Editing a minibinder against a periplasmic heavy metal sensor

A phenylalanine on one of the target's later helices stands out at this site, a large nonpolar ring in a neighbourhood rich in arginines. The target was a periplasmic heavy metal sensor from a Gemmatimonadales bacterium, possibly a single domain of it.

Target sequence: MRKSYILYLVLVLGPFGLANAQRPDTTSARADSLRTQIEERFASRAQETMGLTDDQTAKLRATSQQFSGRRGQLRDRKMRLREALTSQLQPGVAANQDSVARLTDAMIELRLAEAQLSRDEIKEQSRFLTPVQRAQLYVMRERFAHRVKEVHGHRGEMGRHHGGHRGEMDGRQPERPRSRQRPPTSQ

Starting minibinder, 63 residues: DLSELEEKFTHEVFDALQNDPDEAKKVLEEFEELAKEASDDDDGDDDFEEFYDETFYAFEEVI

Predicted starting complex, target first:
Amino acid sequence: MRKSYILYLVLVLGPFGLANAQRPDTTSARADSLRTQIEERFASRAQETMGLTDDQTAKLRATSQQFSGRRGQLRDRKMRLREALTSQLQPGVAANQDSVARLTDAMIELRLAEAQLSRDEIKEQSRFLTPVQRAQLYVMRERFAHRVKEVHGHRGEMGRHHGGHRGEMDGRQPERPRSRQRPPTSQ
Amino acid sequence: DLSELEEKFTHEVFDALQNDPDEAKKVLEEFEELAKEASDDDDGDDDFEEFYDETFYAFEEVI
Repeated sequence: MRKSYILYLVLVLGPFGLANAQRPDTTSARADSLRTQIEERFASRAQETMGLTDDQTAKLRATSQQFSGRRGQLRDRKMRLREALTSQLQPGVAANQDSVARLTDAMIELRLAEAQLSRDEIKEQSRFLTPVQRAQLYVMRERFAHRVKEVHGHRGEMGRHHGGHRGEMDGRQPERPRSRQRPPTSQ
Repeated sequence: DLSELEEKFTHEVFDALQNDPDEAKKVLEEFEELAKEASDDDDGDDDFEEFYDETFYAFEEVI
């Protein structure tokens, strides 16, 4: 029996993700499950909206998983670069000019790597999608990406955790025992 | 059981994002409220925020 978590460990250990691969516990398995879930939903929605055949949908799922790891690695690298650059540019910090230059150069190289990934993915998708279907998928992904950024950024701007009245909950758990489900509240 | 709630959250937010960003914001507010009801003061909010960030990073990784 070939259990999936061992396969996921091997995939994470791929080209270089050793730091992440050294954390193959529940956090890594949860992240893989979440990505798989989202890829499944995306493929199903694409099938519905673009009229993909079952075979095309299965290949779309497989291709999405094939590129998912590289996309995640670039995302992680982008986040690390942004954090490092932000640290250099904080008010009152005497920025190290050589570090800022290197970080900026690395950001440009990252954008190049993202473009190369996109080109590789388009090449693979073109093996089983028509040009029209591929364009529809591109538009769908671009729209989704824009909305993700809008919603994610909006919540950060509002200071959701400290937004004054957001912490005004009715209170603790109701004292009523529930048979079919416990509200996620403790007793 | 937690995985079922996480799946429901991911599914509903994903579908809302496909339809309308304002709908997605409403869904997020509903789940945040549910998380607050499920916990004492701060612990539930911290767990929800961690899951929220994980989910949105996963959305970004898929695209």

All structures and outcomes here were computed, with each edit judged by a predicted interface and none by experiment. Each variant was built on the best design so far, called the reference, and compared with it. Edited residues always belong to the binder, and the residues they touch belong to the target.

The first variant changed Ala58 to Gln in the binder's third helix. The starting design had no reliable placement on the target, so the alanine had no known partners. The ranking barely moved. The glutamine version was just as unsettled, and the start remained the reference.

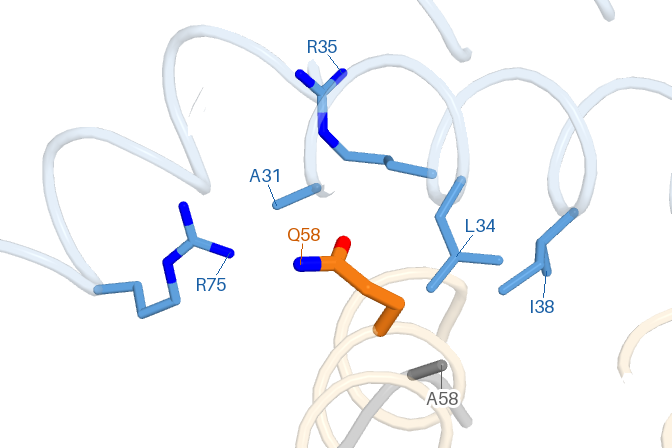
Ala58 to Gln near target Leu34, Arg35 and Ile38, with the old side chain gray, the new one orange and target residues blue. Only one of the repeated predictions is pictured each time, with dashes for its possible hydrogen bonds; only those that persist from model to model count as bonds in the text.

Phe56 to Met altered another residue without assignable contacts in that helix. The edit was predicted to be harmless, but the flexible methionine left the docking uncertain and was not kept.

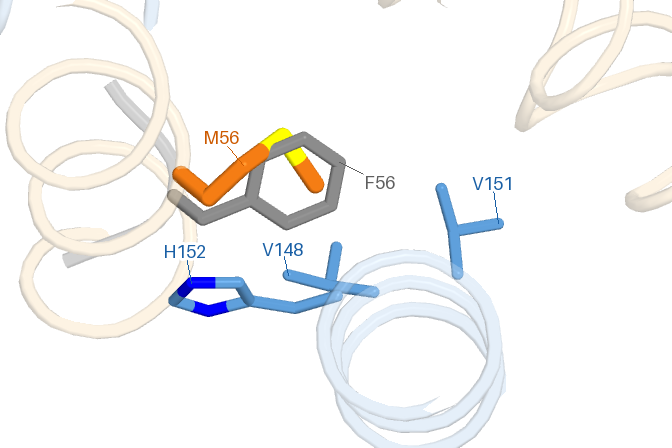
Phe56 to Met, with target Val148, Val151 and His152.

Val62 to Ile added a carbon near the end of the same unplaced helix. This variant ranked about level with the reference. The isoleucine did settle against Ile38 and Glu39, but that brought no clear gain, and valine stayed.

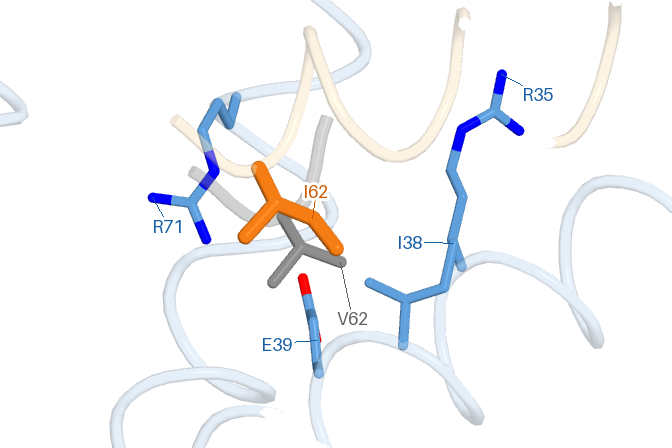
Val62 to Ile, with target Arg35, Ile38, Glu39 and Arg71.

Glu49 to Leu, Phe56 to Trp and Ala58 to Asn came together, all at third-helix positions with no established partners. The modelled interface deteriorated. With no dependable pose before or after, the loss could not be traced to any one edit.

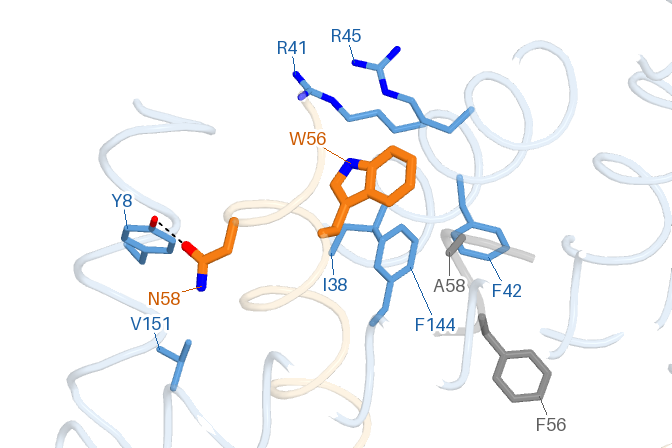
Phe56 to Trp and Ala58 to Asn, with target residues including Ile38, Phe42 and Phe144.

Another variant combined Phe14 to Leu in the first helix with Glu54 to Asp and Phe59 to Trp in the third, again without known contacts to go on. It ranked lower and was dropped. The binder still had no convincing placement, leaving the cause open.

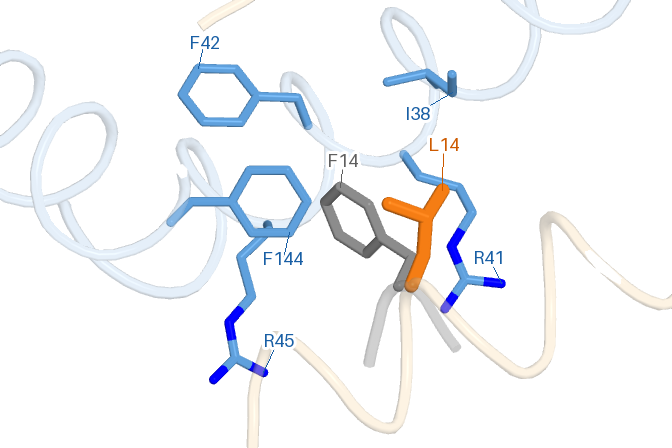
Phe14 to Leu, with target Ile38, Arg41, Phe42, Arg45 and Phe144.

Asp20 to Ser removed a charge from the loop after the first helix, where the aspartate had no defined partner. The modelled interface improved, and this became the reference. The binder now had a pose, though the serine only grazed Arg147. So light a contact did not explain the gain, which may have come from a change in the loop's preferred shape.

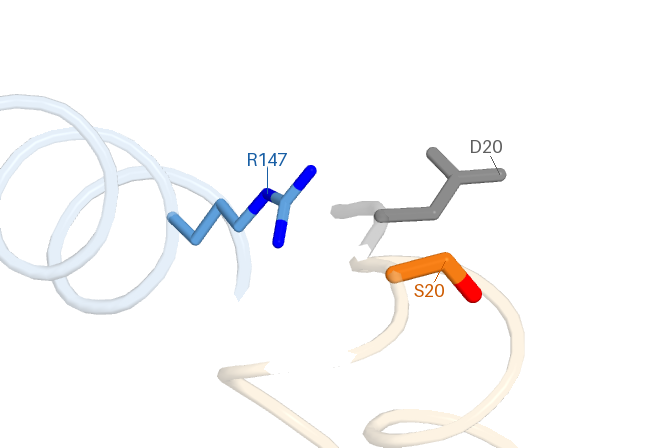
Asp20 to Ser, with target Arg147.

Phe59 to Leu replaced a third-helix ring that lay against Ile38, Phe144 and Val148. The edit was predicted to be tolerated. Leucine reached the same partners in a shifted pose, suggesting that this patch needed nonpolar bulk more than an aromatic ring. The reference kept its phenylalanine.

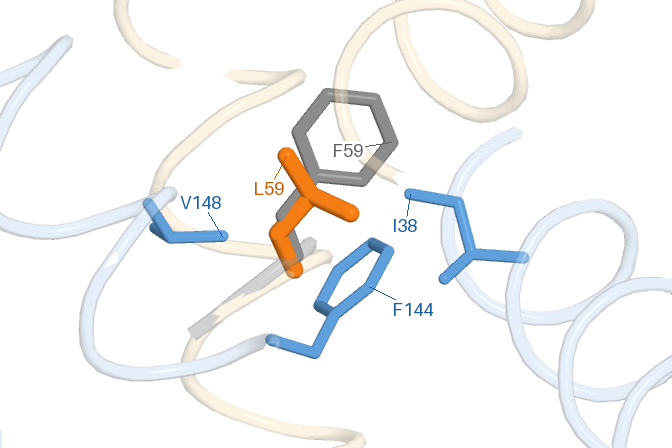
Phe59 to Leu, with target Ile38, Phe144 and Val148.

At the end of the first helix, Asn19 to Phe replaced an amide that hydrogen-bonded to Arg45. This was predicted to be severely damaging. The binder lost its defined pose, probably because a bulky ring unable to make that bond suited this polar spot poorly.

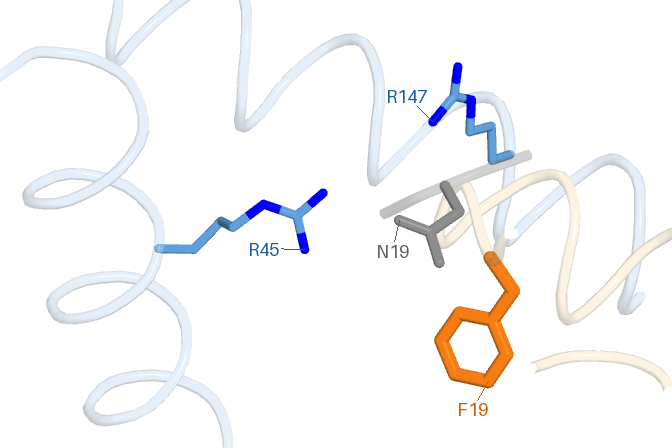
Asn19 to Phe, with target Arg45 and Arg147.

Asp46 to Ser changed a third-helix residue that made no lasting contact with the target. The ranking was essentially unchanged. Although the pose moved, serine found no steady partner either, as expected away from the interface, and it was not adopted.

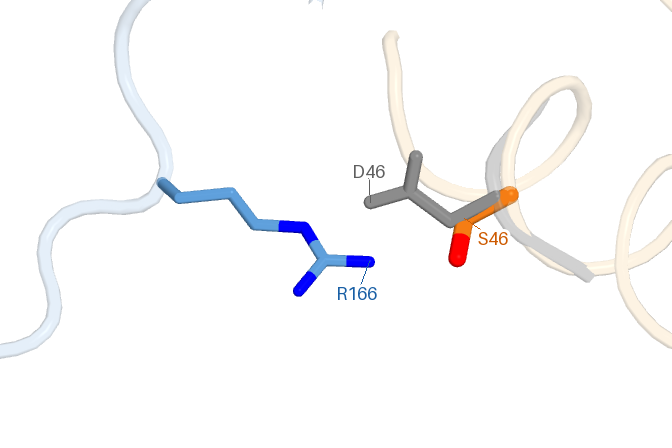
Asp46 to Ser, with target Arg166.

Ser20 to Thr, Asp47 to Asn and Glu54 to Phe were tried together. Ser20 had brushed Arg147, Asp47 had no steady partner, and Glu54 had formed a salt bridge with Arg30. The set was predicted to be harmless. In a shifted pose, Thr20 still brushed Arg147, Asn47 hydrogen-bonded to the Leu13 backbone, and Phe54 lay against Pro24, Ala31 and Leu34. New contacts may have offset the lost bridge, and the reference stood.

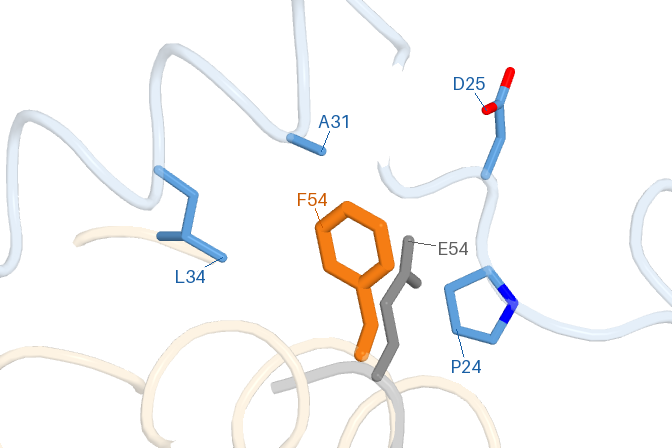
Glu54 to Phe, with target Pro24, Asp25, Ala31 and Leu34.

Thr10 to Val swapped a hydroxyl for a methyl on a first-helix residue resting against Leu34. The variant ranked far higher and became the reference. Valine itself touched Leu34 and Ile38 only lightly, but the pose shifted, bringing binder Leu2 onto target Leu34 and letting binder Glu7 hydrogen-bond to Gln37. Removing a polar group from beside nonpolar side chains plausibly let the helix seat better.

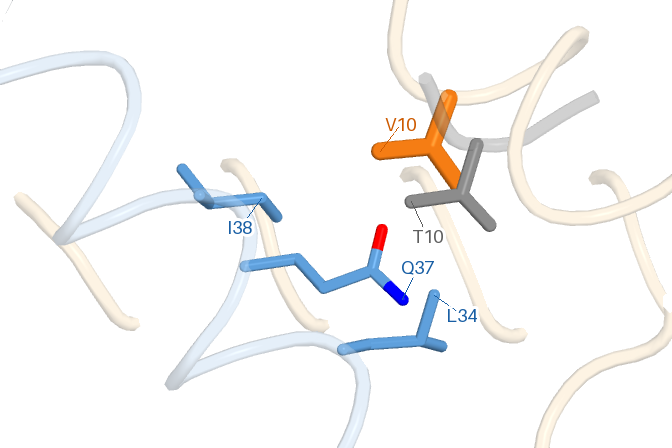
Thr10 to Val, with target Leu34, Gln37 and Ile38.

In the second helix, Glu32 to Ala removed a carboxylate that paired with Arg155. The modelled interface held steady. Alanine had no lasting contact, while a shift in pose put binder Tyr57 against Arg75. The salt bridge appeared dispensable, but the edit offered no gain and was left behind.

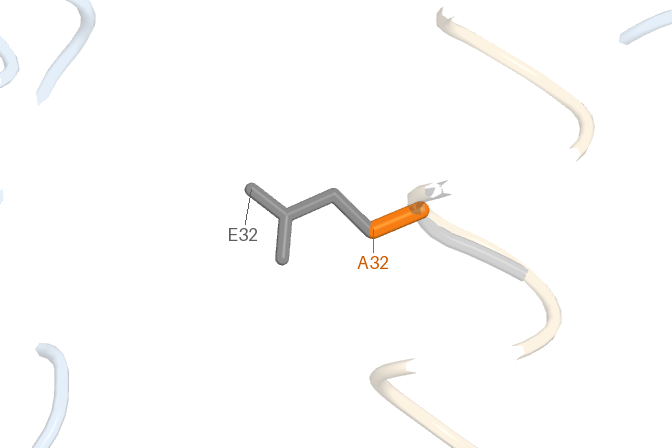
Glu32 to Ala, with no target residue near enough to be drawn.

Lys25 to Arg kept the charge of a second-helix residue lying along Val151 and His154. It was predicted to be tolerated. As the pose moved, arginine traded that packing for a salt bridge with Glu150, apparently an even exchange, and lysine was retained.

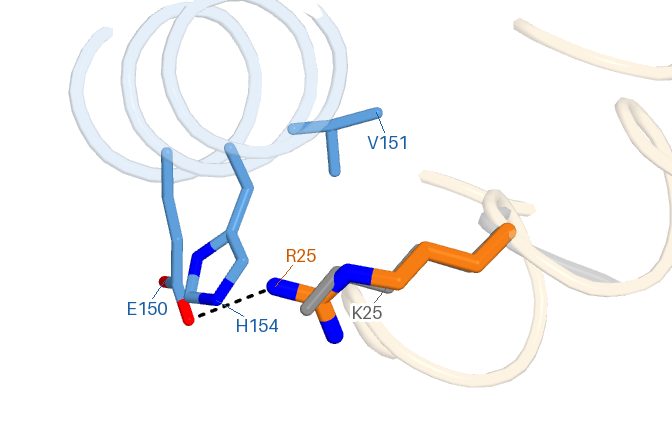
Lys25 to Arg, with target Glu150, Val151 and His154.

His11 to Asp, Asn19 to Glu and Glu61 to Lys arrived as a group. His11 had leaned on Arg41, Asn19 by now only grazed Arg147, and Glu61 had formed salt bridges with Arg35 and Arg75. The combination was predicted to be advantageous, and the whole group was carried forward. Asp11 paired with Arg41 and hydrogen-bonded to Gln37, while Glu19 paired with Arg45. Lys61 lay against Gly72 and Arg75 and bridged to Asp76, though it sat near the like charge of Arg35. Acids on the first helix plausibly suited the arginines facing them, but no edit could be credited alone.

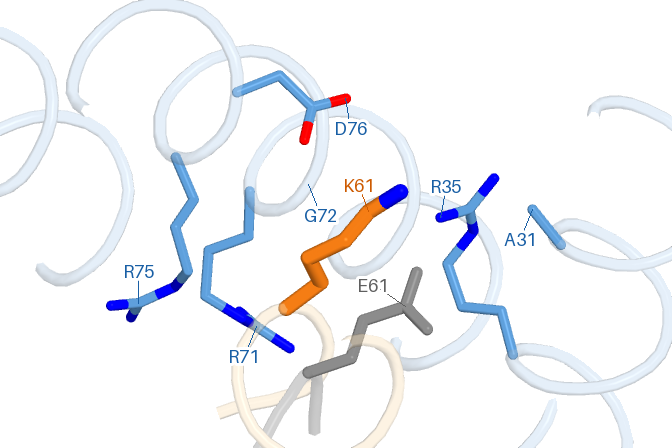
Glu61 to Lys, with target residues including Arg35, Gly72, Arg75 and Asp76.

Phe9 to Val shrank a first-helix side chain that rested on target Phe16. The edit was predicted to be harmful. Valine only just reached Leu9, binder Leu5 and Glu6 also left Phe16, and the bridge from binder Glu19 to Arg45 disappeared. The smaller, branched residue may have supported the helix less well, so phenylalanine stayed.

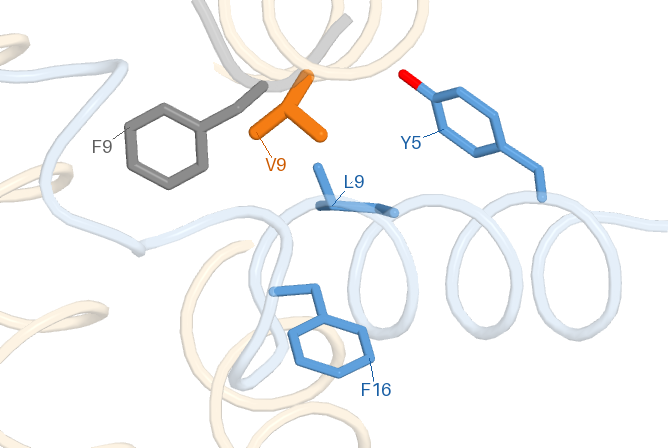
Phe9 to Val, with target Tyr5, Leu9 and Phe16.

Glu60 to Leu changed a third-helix residue whose contact was a backbone hydrogen bond to Arg75. The variant ranked alongside the reference and was not kept. Leucine lay against Arg75, Val148 and Lys149, but the pose shifted, and binder Lys61 lost its packing on Arg75. Gains and losses seemed to cancel.

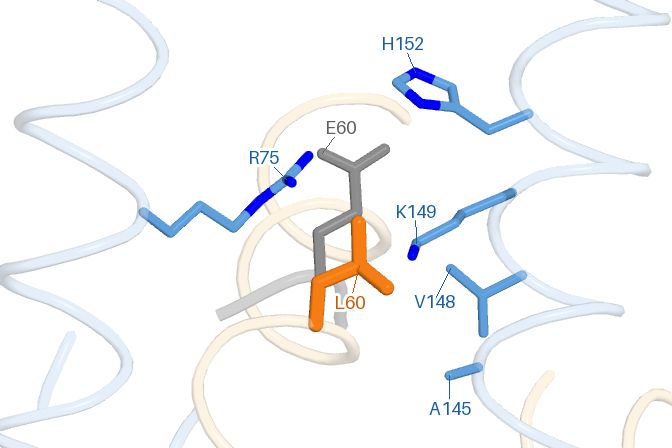
Glu60 to Leu, with target residues including Arg75, Val148 and Lys149.

Thr55 to Val was paired with Ile63 to Val. The threonine had skimmed Leu34, while the terminal isoleucine lay on Phe144 and Ala145 and made a backbone hydrogen bond to Arg71. The modelled interface improved, making this the reference. Val55 still skimmed Leu34, and Val63 added Phe42 to its nonpolar partners. A snugger terminus or the loss of a hydroxyl could have been responsible. The pose also shifted, and binder Glu6, Phe9 and Phe31 all left target Phe16, so that contact was evidently not essential.

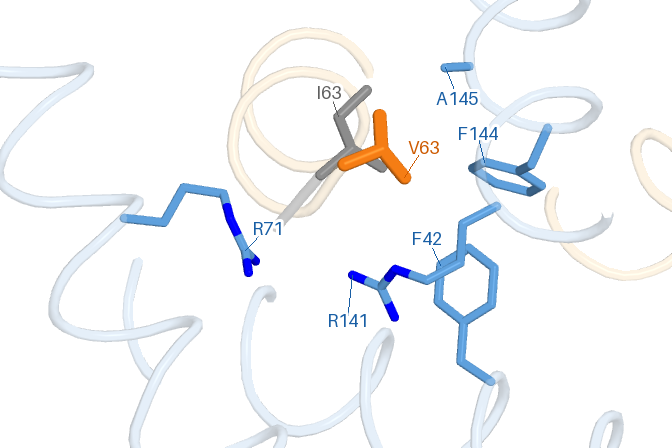
Ile63 to Val, with target residues including Phe42, Phe144 and Ala145.

Phe56 to Tyr added a hydroxyl to a ring now seated against Val148, Val151 and His152. This variant ranked lower. Tyrosine kept Val148 and His152, but in the shifted pose both it and binder Leu17 lost Val151, despite a new salt bridge from binder Asp46 to Arg180. The hydroxyl probably fitted this largely nonpolar patch poorly.

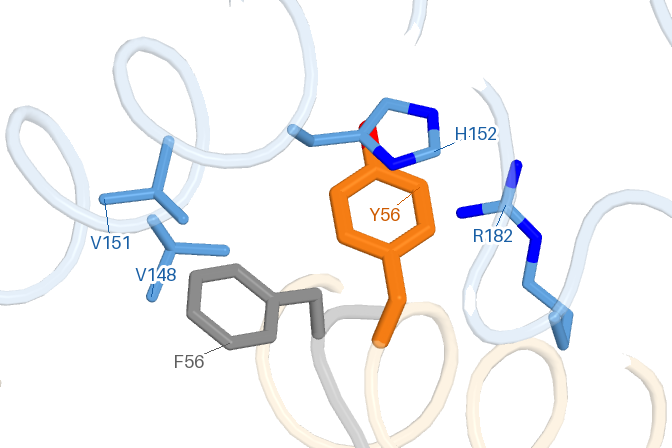
Phe56 to Tyr, with target Val148, Val151, His152 and Arg182.

The best design overall was the variant that introduced Val55 and Val63, which also carried Val10, Asp11, Glu19, Ser20 and Lys61. It ranked far above the start and had a confidently predicted interface.

Final sequence: DLSELEEKFVDEVFDALQESPDEAKKVLEEFEELAKEASDDDDGDDDFEEFYDEVFYAFEKVV

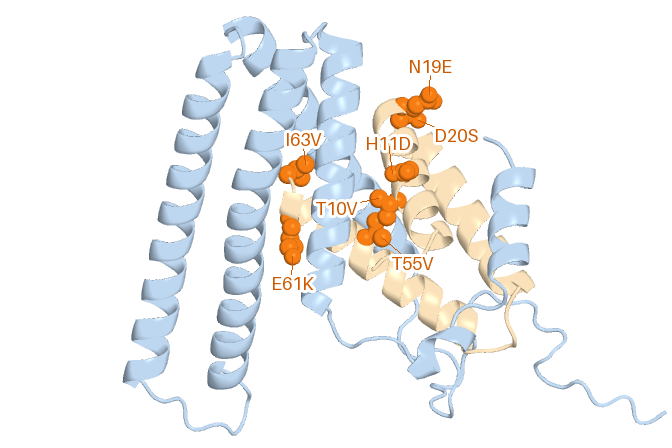
The final complex, with the target pale blue, the binder pale orange and side chains that differ from the start as orange spheres.

For this target, the predictions favored a nonpolar centre with a charged rim. Binder Phe14, Leu17, Phe56, Phe59, Val62 and Val63 covered the target surface formed by Ile38, Phe42, Phe144, Ala145, Val148 and Val151. Position 59 accepted leucine, whereas position 56 preferred phenylalanine to tyrosine. Valine in place of threonine at position 10, near the target's Leu34 to Ile38 stretch, gave the clearest gain from a single edit, and serine was preferred to aspartate in the loop at position 20.

Around that centre, the modelled binder met arginines with acids: Asp11 and Asp15 faced target Arg41, Glu6 and Glu54 faced Arg30, and Glu49 and Asp53 faced Arg155 and Arg160. Binder Lys61 supplied the opposite charge for target Asp76. Individual rim bridges could be expendable, as at position 32, and extra packing at position 60 earned nothing. The predictions argued for keeping position 19 polar, and against a phenylalanine there, a valine in place of binder Phe9, or a hydroxyl on the ring at position 56.